Design review of a minibinder against a glutathione binding-like protein

The target was the glutathione binding-like protein from Streptococcus pyogenes.

Target sequence: MAESRFNEIMDFLTGDFPLVFRPMYNPHRYTISQDNQALEKVKQASYKRMDIAMTHLDGLIGESGHVYRDQQTIADAYAYAMALWSQKTPKSYENYPHLAAFMAKMLEM

Starting binder sequence: MPPPSEAEKEELKRALEEKREALRRNGISLEAAQRAVDEIKERFAHSPIIKEGLDLIFRPTKNAALLFQLFIPMVHFVDIL

Folding the sequences together gives this model.
């Protein structure tokens, strides 16, 4: 059971979560138009999905301060990386309370 | 800002995997891990999107284990570019 839950979390971190950042970093994959208005609409559409993904990660961490239960695992390194990449979005990791506390600890290391 | 080519992304993934494997095999110290990161940043400095991703994830740290672990999520991040 614990192994299955860990695999679900890693599937989220390696697949679902990074994909919500793709329109932000490569909006051309989502429109054939090169004009700035079309590219900006692609990015704006992604922000709702980013908020959902960031909110889910925040909940996974919770008060334990780790992504998987109360244990330091590779999942924490992924969360750290994804949170750092969120700094280029309108709602960075600092806006999610558990994730922000987690990042404050990780950045002190 | 143009996206990196598929060839460039594959080259970055190979470089990241090679450095990670070398660190695993030869020993993980802060100095060795930081040198590996610096070499990758230097090699791909010509690509603004790649440089930004590397600089955001591979920031200064005293934690050699964390720095080593970050090679894995960085490889996955390349796939989304």

All structures and effects on binding described here were computed, not measured.

Round 1 tried I80R near the end of the binder's fourth helix, where isoleucine lay against target P18, R22 and W85 and made a backbone hydrogen bond to R22. Computed binding went down, and the starting design remained the parent sequence. The arginine kept P18 and W85 and hydrogen-bonded to the backbone of target T14, but lost R22. A positive charge probably suited neither this largely nonpolar patch nor the target arginine beside it.

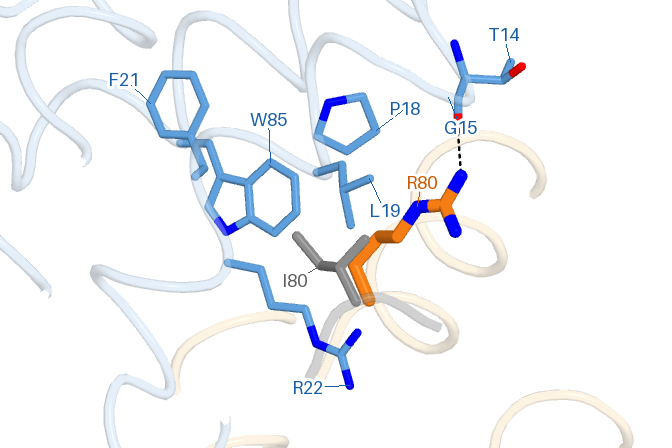
I80R near target T14, P18, R22 and W85, with the old side chain in gray, the new one in orange and target residues in blue. Only one of the repeated predictions is pictured each time, with dashes for its possible hydrogen bonds; the text goes by what most predictions agree on, which may be fewer bonds.

Round 2 made the swap P73V within the same helix, replacing a proline that touched target Y78 and A81. Computed binding went up, and V73 entered the parent sequence. Valine sat against target A77 and Y78, while several neighboring contacts shifted. Proline lacks the backbone NH that a helix uses for hydrogen bonding, so valine may have allowed a more regular helix while staying compact and nonpolar.

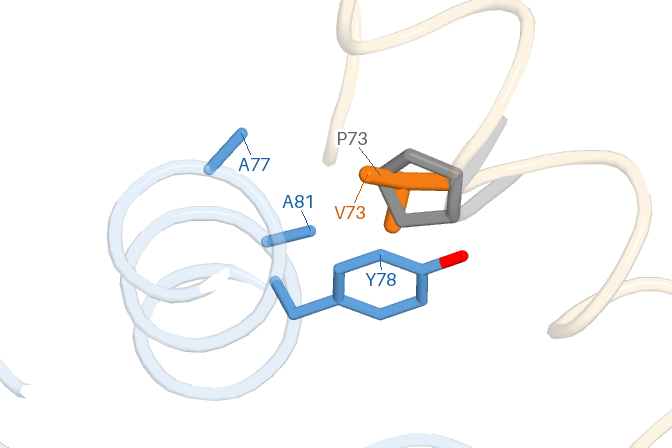
P73V beside target A77, Y78 and A81.

Round 3 combined Q69V and V73L, a turn apart on the fourth helix. The glutamine had rested on target A77, and the valine on A77 and Y78. Computed binding went down sharply, and both swaps were dropped. L73 reached the same partners as before, but V69 only grazed A77, and binder L66 lost target A77 and M106. The pair may have unseated this stretch of helix, though neither swap could be blamed alone.

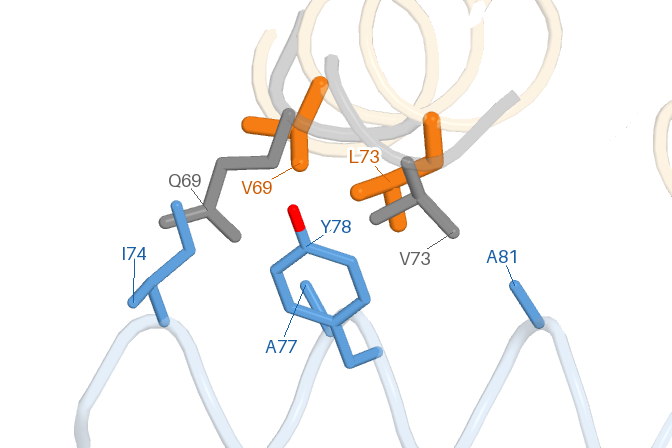
Q69V and V73L with target I74, A77, Y78 and A81.

In round 4, R59A shortened a residue in the loop before the fourth helix that had leaned on target L84 and L107. Computed binding was about the same, so R59 stayed. Alanine made no lasting contact, and the loop lost its hydrogen bonds to target M109. New contacts from binder P60 to target L84 and from binder I57 to target W85 may have compensated.

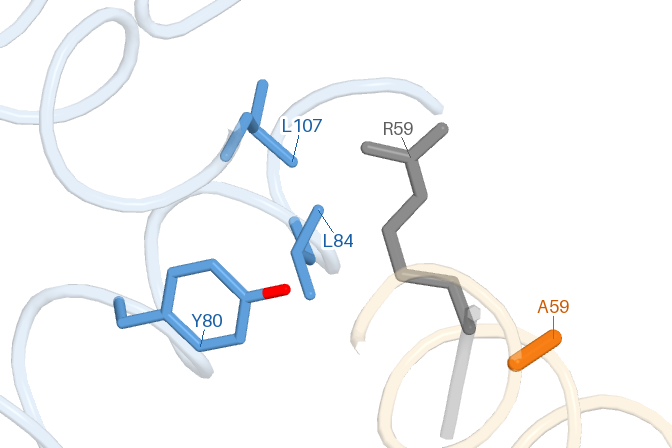
R59A with target Y80, L84 and L107.

Round 5 put K62L in the same loop, where the lysine's backbone was hydrogen-bonded to that of target M109. Computed binding hardly moved, and the swap was not kept. Leucine only brushed M109, which suggested that this backbone bond contributed little.

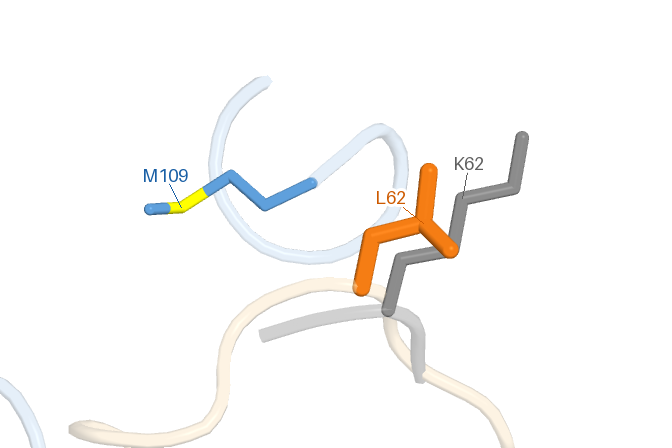
K62L next to target M109.

Round 6 tested E52W in the third helix, at a glutamate that lay against target K88 and formed a salt bridge with it. The swap sent computed binding down and was discarded. Tryptophan touched target Y25, W85 and K88, but the salt bridge was gone, and binder G53 and M74 lost their contacts with W85. The added aromatic surface apparently did not repay the lost charge pair and the disturbance nearby.

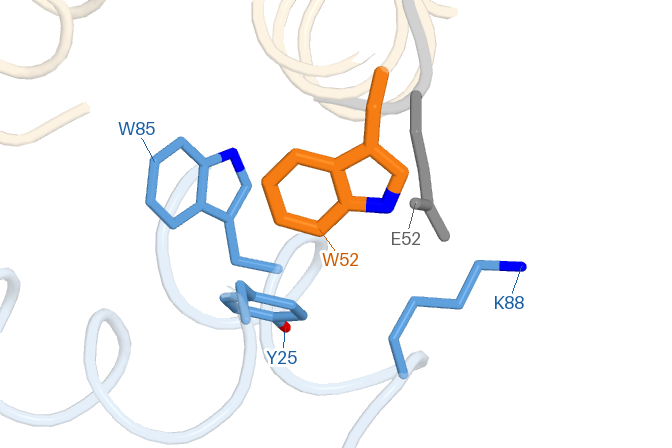
E52W among target Y25, W85 and K88.

Round 7 paired G53A in the third helix with N63S in the following loop. The glycine's backbone had hydrogen-bonded to target W85, and the asparagine had touched target M109. Computed binding went up, and the parent sequence took both swaps. Alanine kept the hydrogen bond and added packing against W85, which binder I57 also regained, while serine stayed on M109. Alanine could have steadied the helix and filled a small gap, but the gain could not be assigned to either swap.

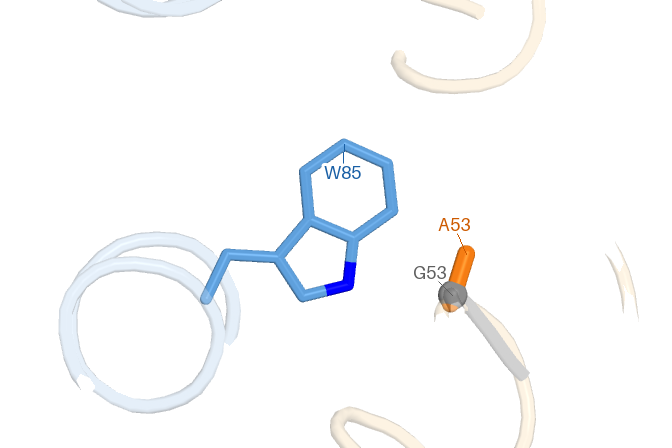
G53A beside target W85.

Round 8 changed both ends of the binder with M1A and L81M. M1 had only skimmed target H28, whereas L81 lay on target Y25 and W85 with a backbone hydrogen bond to N26. With computed binding essentially unchanged, neither was retained. A1 had no stable partner, and M81 kept Y25 and N26 but lost W85, as did binder A53 and M74. Fresh contacts with target L19, R22 and L84 may have offset those losses.

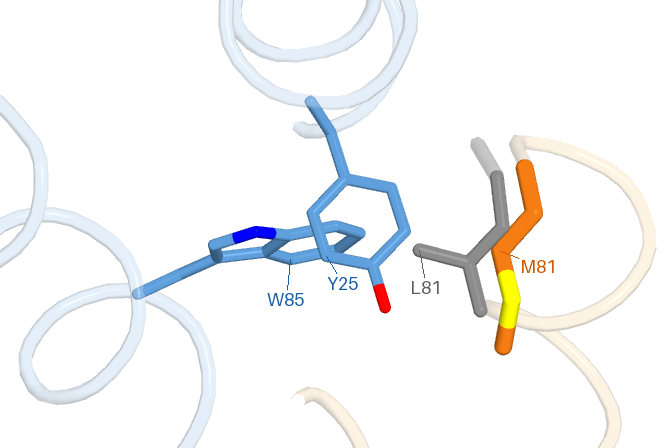
L81M with target Y25 and W85.

Round 9 brought together S63N and I80V. The loop serine had touched target M109, and the isoleucine target P18, R22, Y25 and W85. Computed binding went down, leaving the parent sequence as it was. Asparagine still touched M109, while valine exchanged Y25 for target F21. Valine's shorter reach, the return of asparagine or both could have been responsible.

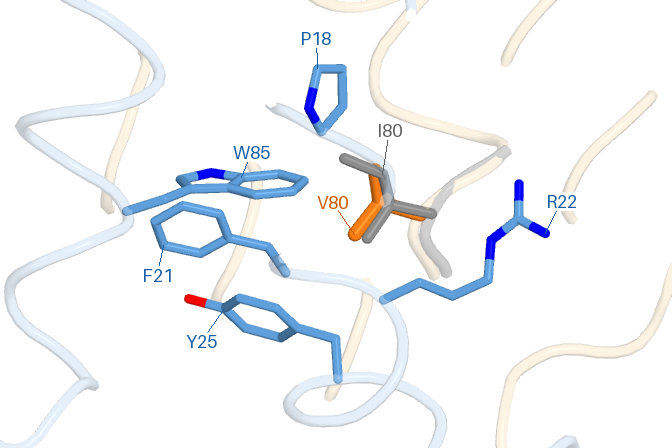
I80V among target P18, F21, R22, Y25 and W85.

In round 10, Q69E and M74F altered fourth-helix residues that had contacted target A77 and W85, respectively. Computed binding held roughly level, and the pair was set aside. Glutamate stayed on A77, but phenylalanine found no consistent partner. The methionine's contact with W85 therefore seemed dispensable, although opposing effects of the two swaps could have cancelled.

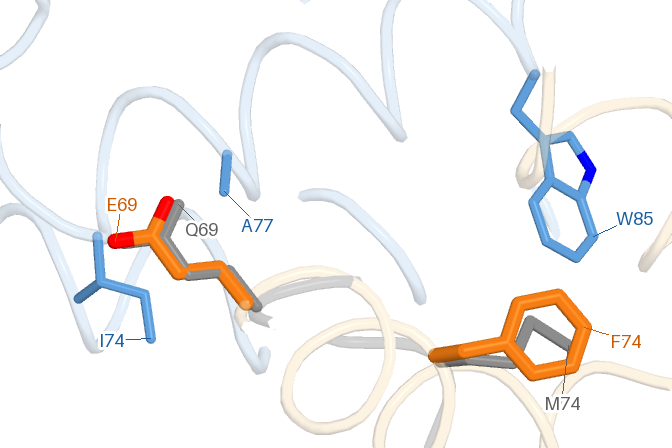
Q69E and M74F with target I74, A77 and W85.

Round 11 introduced I57T in the third helix, where isoleucine had been packed against target A81 and W85. This time computed binding went up, and T57 was carried forward. Threonine replaced that packing with a hydrogen bond to W85, while the backbone of binder A53 gave up its own. Binder L56 also gained target L84, and binder I80 gained target F21. The tryptophan's ring NH can donate a hydrogen bond, so a polar side chain plausibly matched it better than a purely hydrocarbon one.

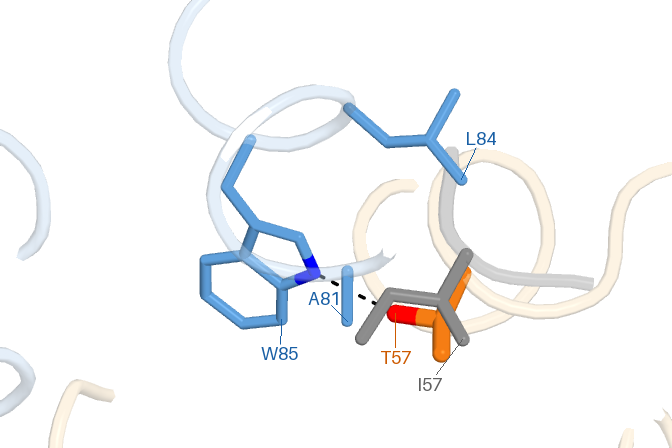
I57T beside target A81, L84 and W85.

Round 12 joined L56Q in the third helix with V73W in the fourth. The leucine had rested on target L84 and W85, and the valine on target A77 and Y78. Together they brought computed binding down, and neither was kept. Glutamine retained both partners, added target K88 and hydrogen-bonded to the L84 backbone. Tryptophan left A77 and spread over target Y78, A81, M82 and W85. The added contacts did not explain the decline; crowding by the large ring or partial burial of the polar amide might have.

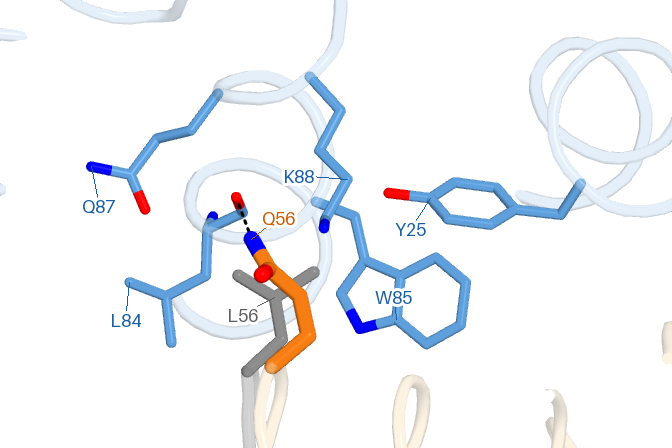
L56Q with target L84, W85, Q87 and K88.

Round 13 tried L56I alone, at the same leucine on target L84 and W85. There was no real change in computed binding, and leucine stayed. Isoleucine held both contacts and also reached target K88, suggesting that either aliphatic shape could cover this surface.

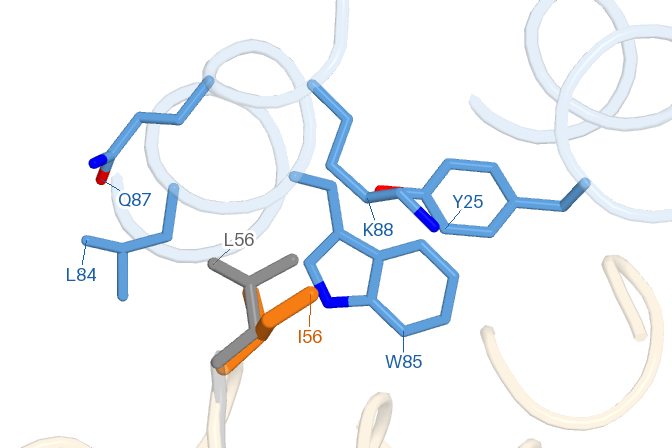
L56I near target L84, W85 and K88.

Round 14 made the swap S63I at the loop serine touching target M109. Computed binding went down, so the parent sequence kept serine. Isoleucine still contacted M109, but binder T61 and K62 both lost their hydrogen bonds to its backbone. A bulkier residue probably shifted the loop, and a preference for serine would also fit rounds 7 and 9. The lost bonds were unlikely to be the whole cause, since R59A had shed them without penalty.

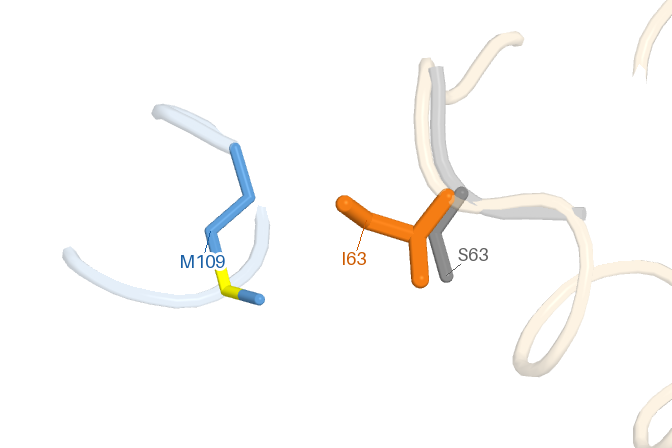
S63I next to target M109.

In round 15, K62R replaced the loop lysine whose backbone paired with that of target M109. Computed binding stayed about where it was, and the swap was not adopted. Arginine preserved the bond. Together with K62L, this suggested that the side chain here mattered little.

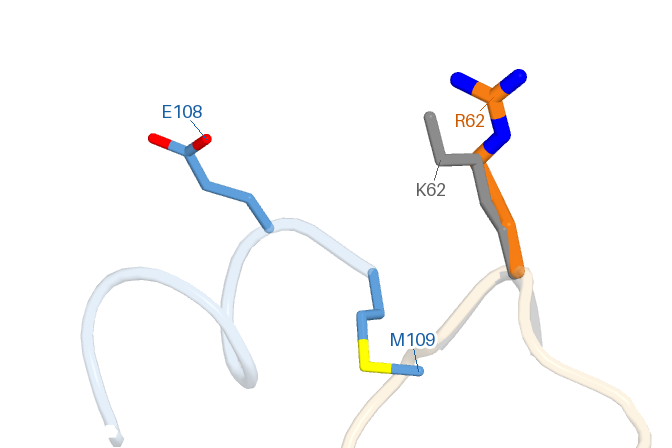
K62R with target E108 and M109.

Round 16 tested T57Q at the third-helix threonine hydrogen-bonded to target W85. The swap left computed binding much the same, and threonine remained. Glutamine also hydrogen-bonded to W85 and touched target A81. That two differently sized polar residues fared alike supported the idea that the hydrogen bond was the useful feature.

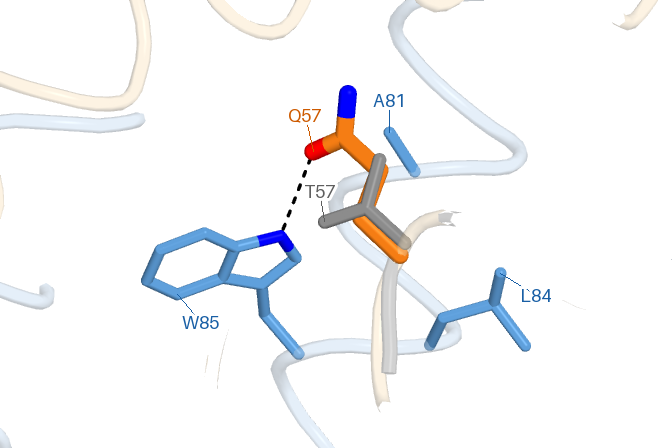
T57Q beside target A81, L84 and W85.

Round 17 placed I80D in the fourth helix, where isoleucine by then contacted target P18, F21, Y25 and W85. Computed binding went down, and I80 was retained. Aspartate kept P18 and formed a salt bridge with target R22, but lost all three aromatic partners. Binder E6 also lost its salt bridge to target R29. Since both charges had fared poorly at position 80, nonpolar coverage appeared to matter more than pairing with R22.

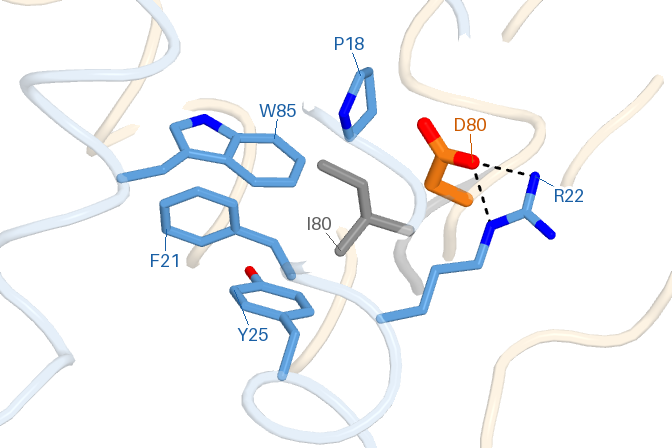
I80D among target P18, F21, R22, Y25 and W85.

Round 18 applied V73P, restoring the starting residue where valine sat on target A77 and Y78. Computed binding went down, and valine stayed. Proline touched target Y78, A81 and W85 but not A77, and binder A53 and M74 came away from W85. This mirrored round 2 and again suggested that proline changed how the helix sat on the target.

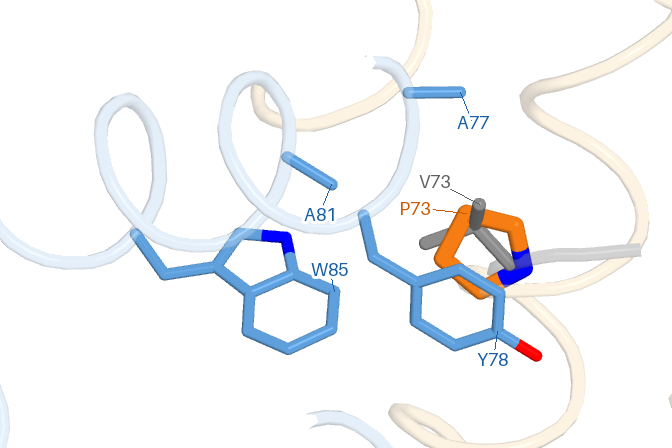
V73P with target A77, Y78, A81 and W85.

The best design was the parent sequence established in round 11, carrying G53A, I57T, N63S and P73V. Its computed binding was far above that of the starting design, and its interface was predicted with confidence.

Final binder sequence: MPPPSEAEKEELKRALEEKREALRRNGISLEAAQRAVDEIKERFAHSPIIKEALDLTFRPTKSAALLFQLFIVMVHFVDIL

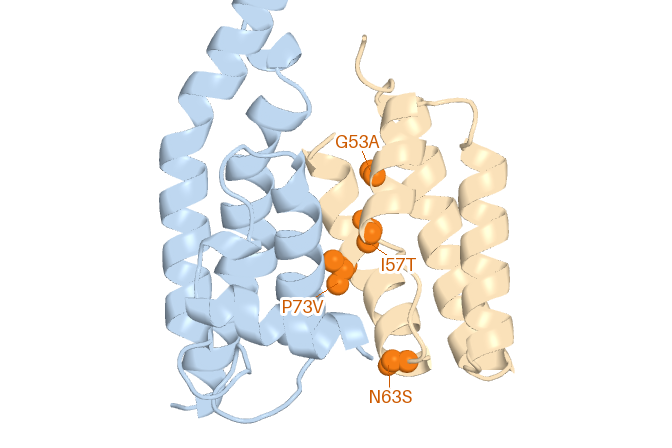
The final complex, with the target in pale blue, the binder in pale orange and the side chains changed from the start as orange spheres.

Overall, the predictions favored a mostly nonpolar binder face over target W85, Y78 and their neighbors, with a well-placed polar partner for W85. At binder position 57 that meant a hydrogen-bonding side chain, either threonine or glutamine. Position 73 did best with valine against target A77 and Y78, and position 80 with isoleucine across target P18, F21, Y25 and W85. Position 56 accepted leucine or isoleucine, and position 52 favored glutamate, paired with target K88, over tryptophan. Small residues at binder positions 53 and 63, alanine and serine, helped as a pair. Binder L66, L70, H76 and F77 also lined the modelled interface but were never varied, while positions 59 and 62 tolerated the swaps tried.

The predictions disfavored proline at binder position 73, either charge at 80, tryptophan at 52 and isoleucine at 63. Larger residues at 73 and valine at 80 also looked unpromising, though each was tried only alongside another swap. Extra contacts alone were a poor guide, since several swaps gained target partners while computed binding stayed level or went down.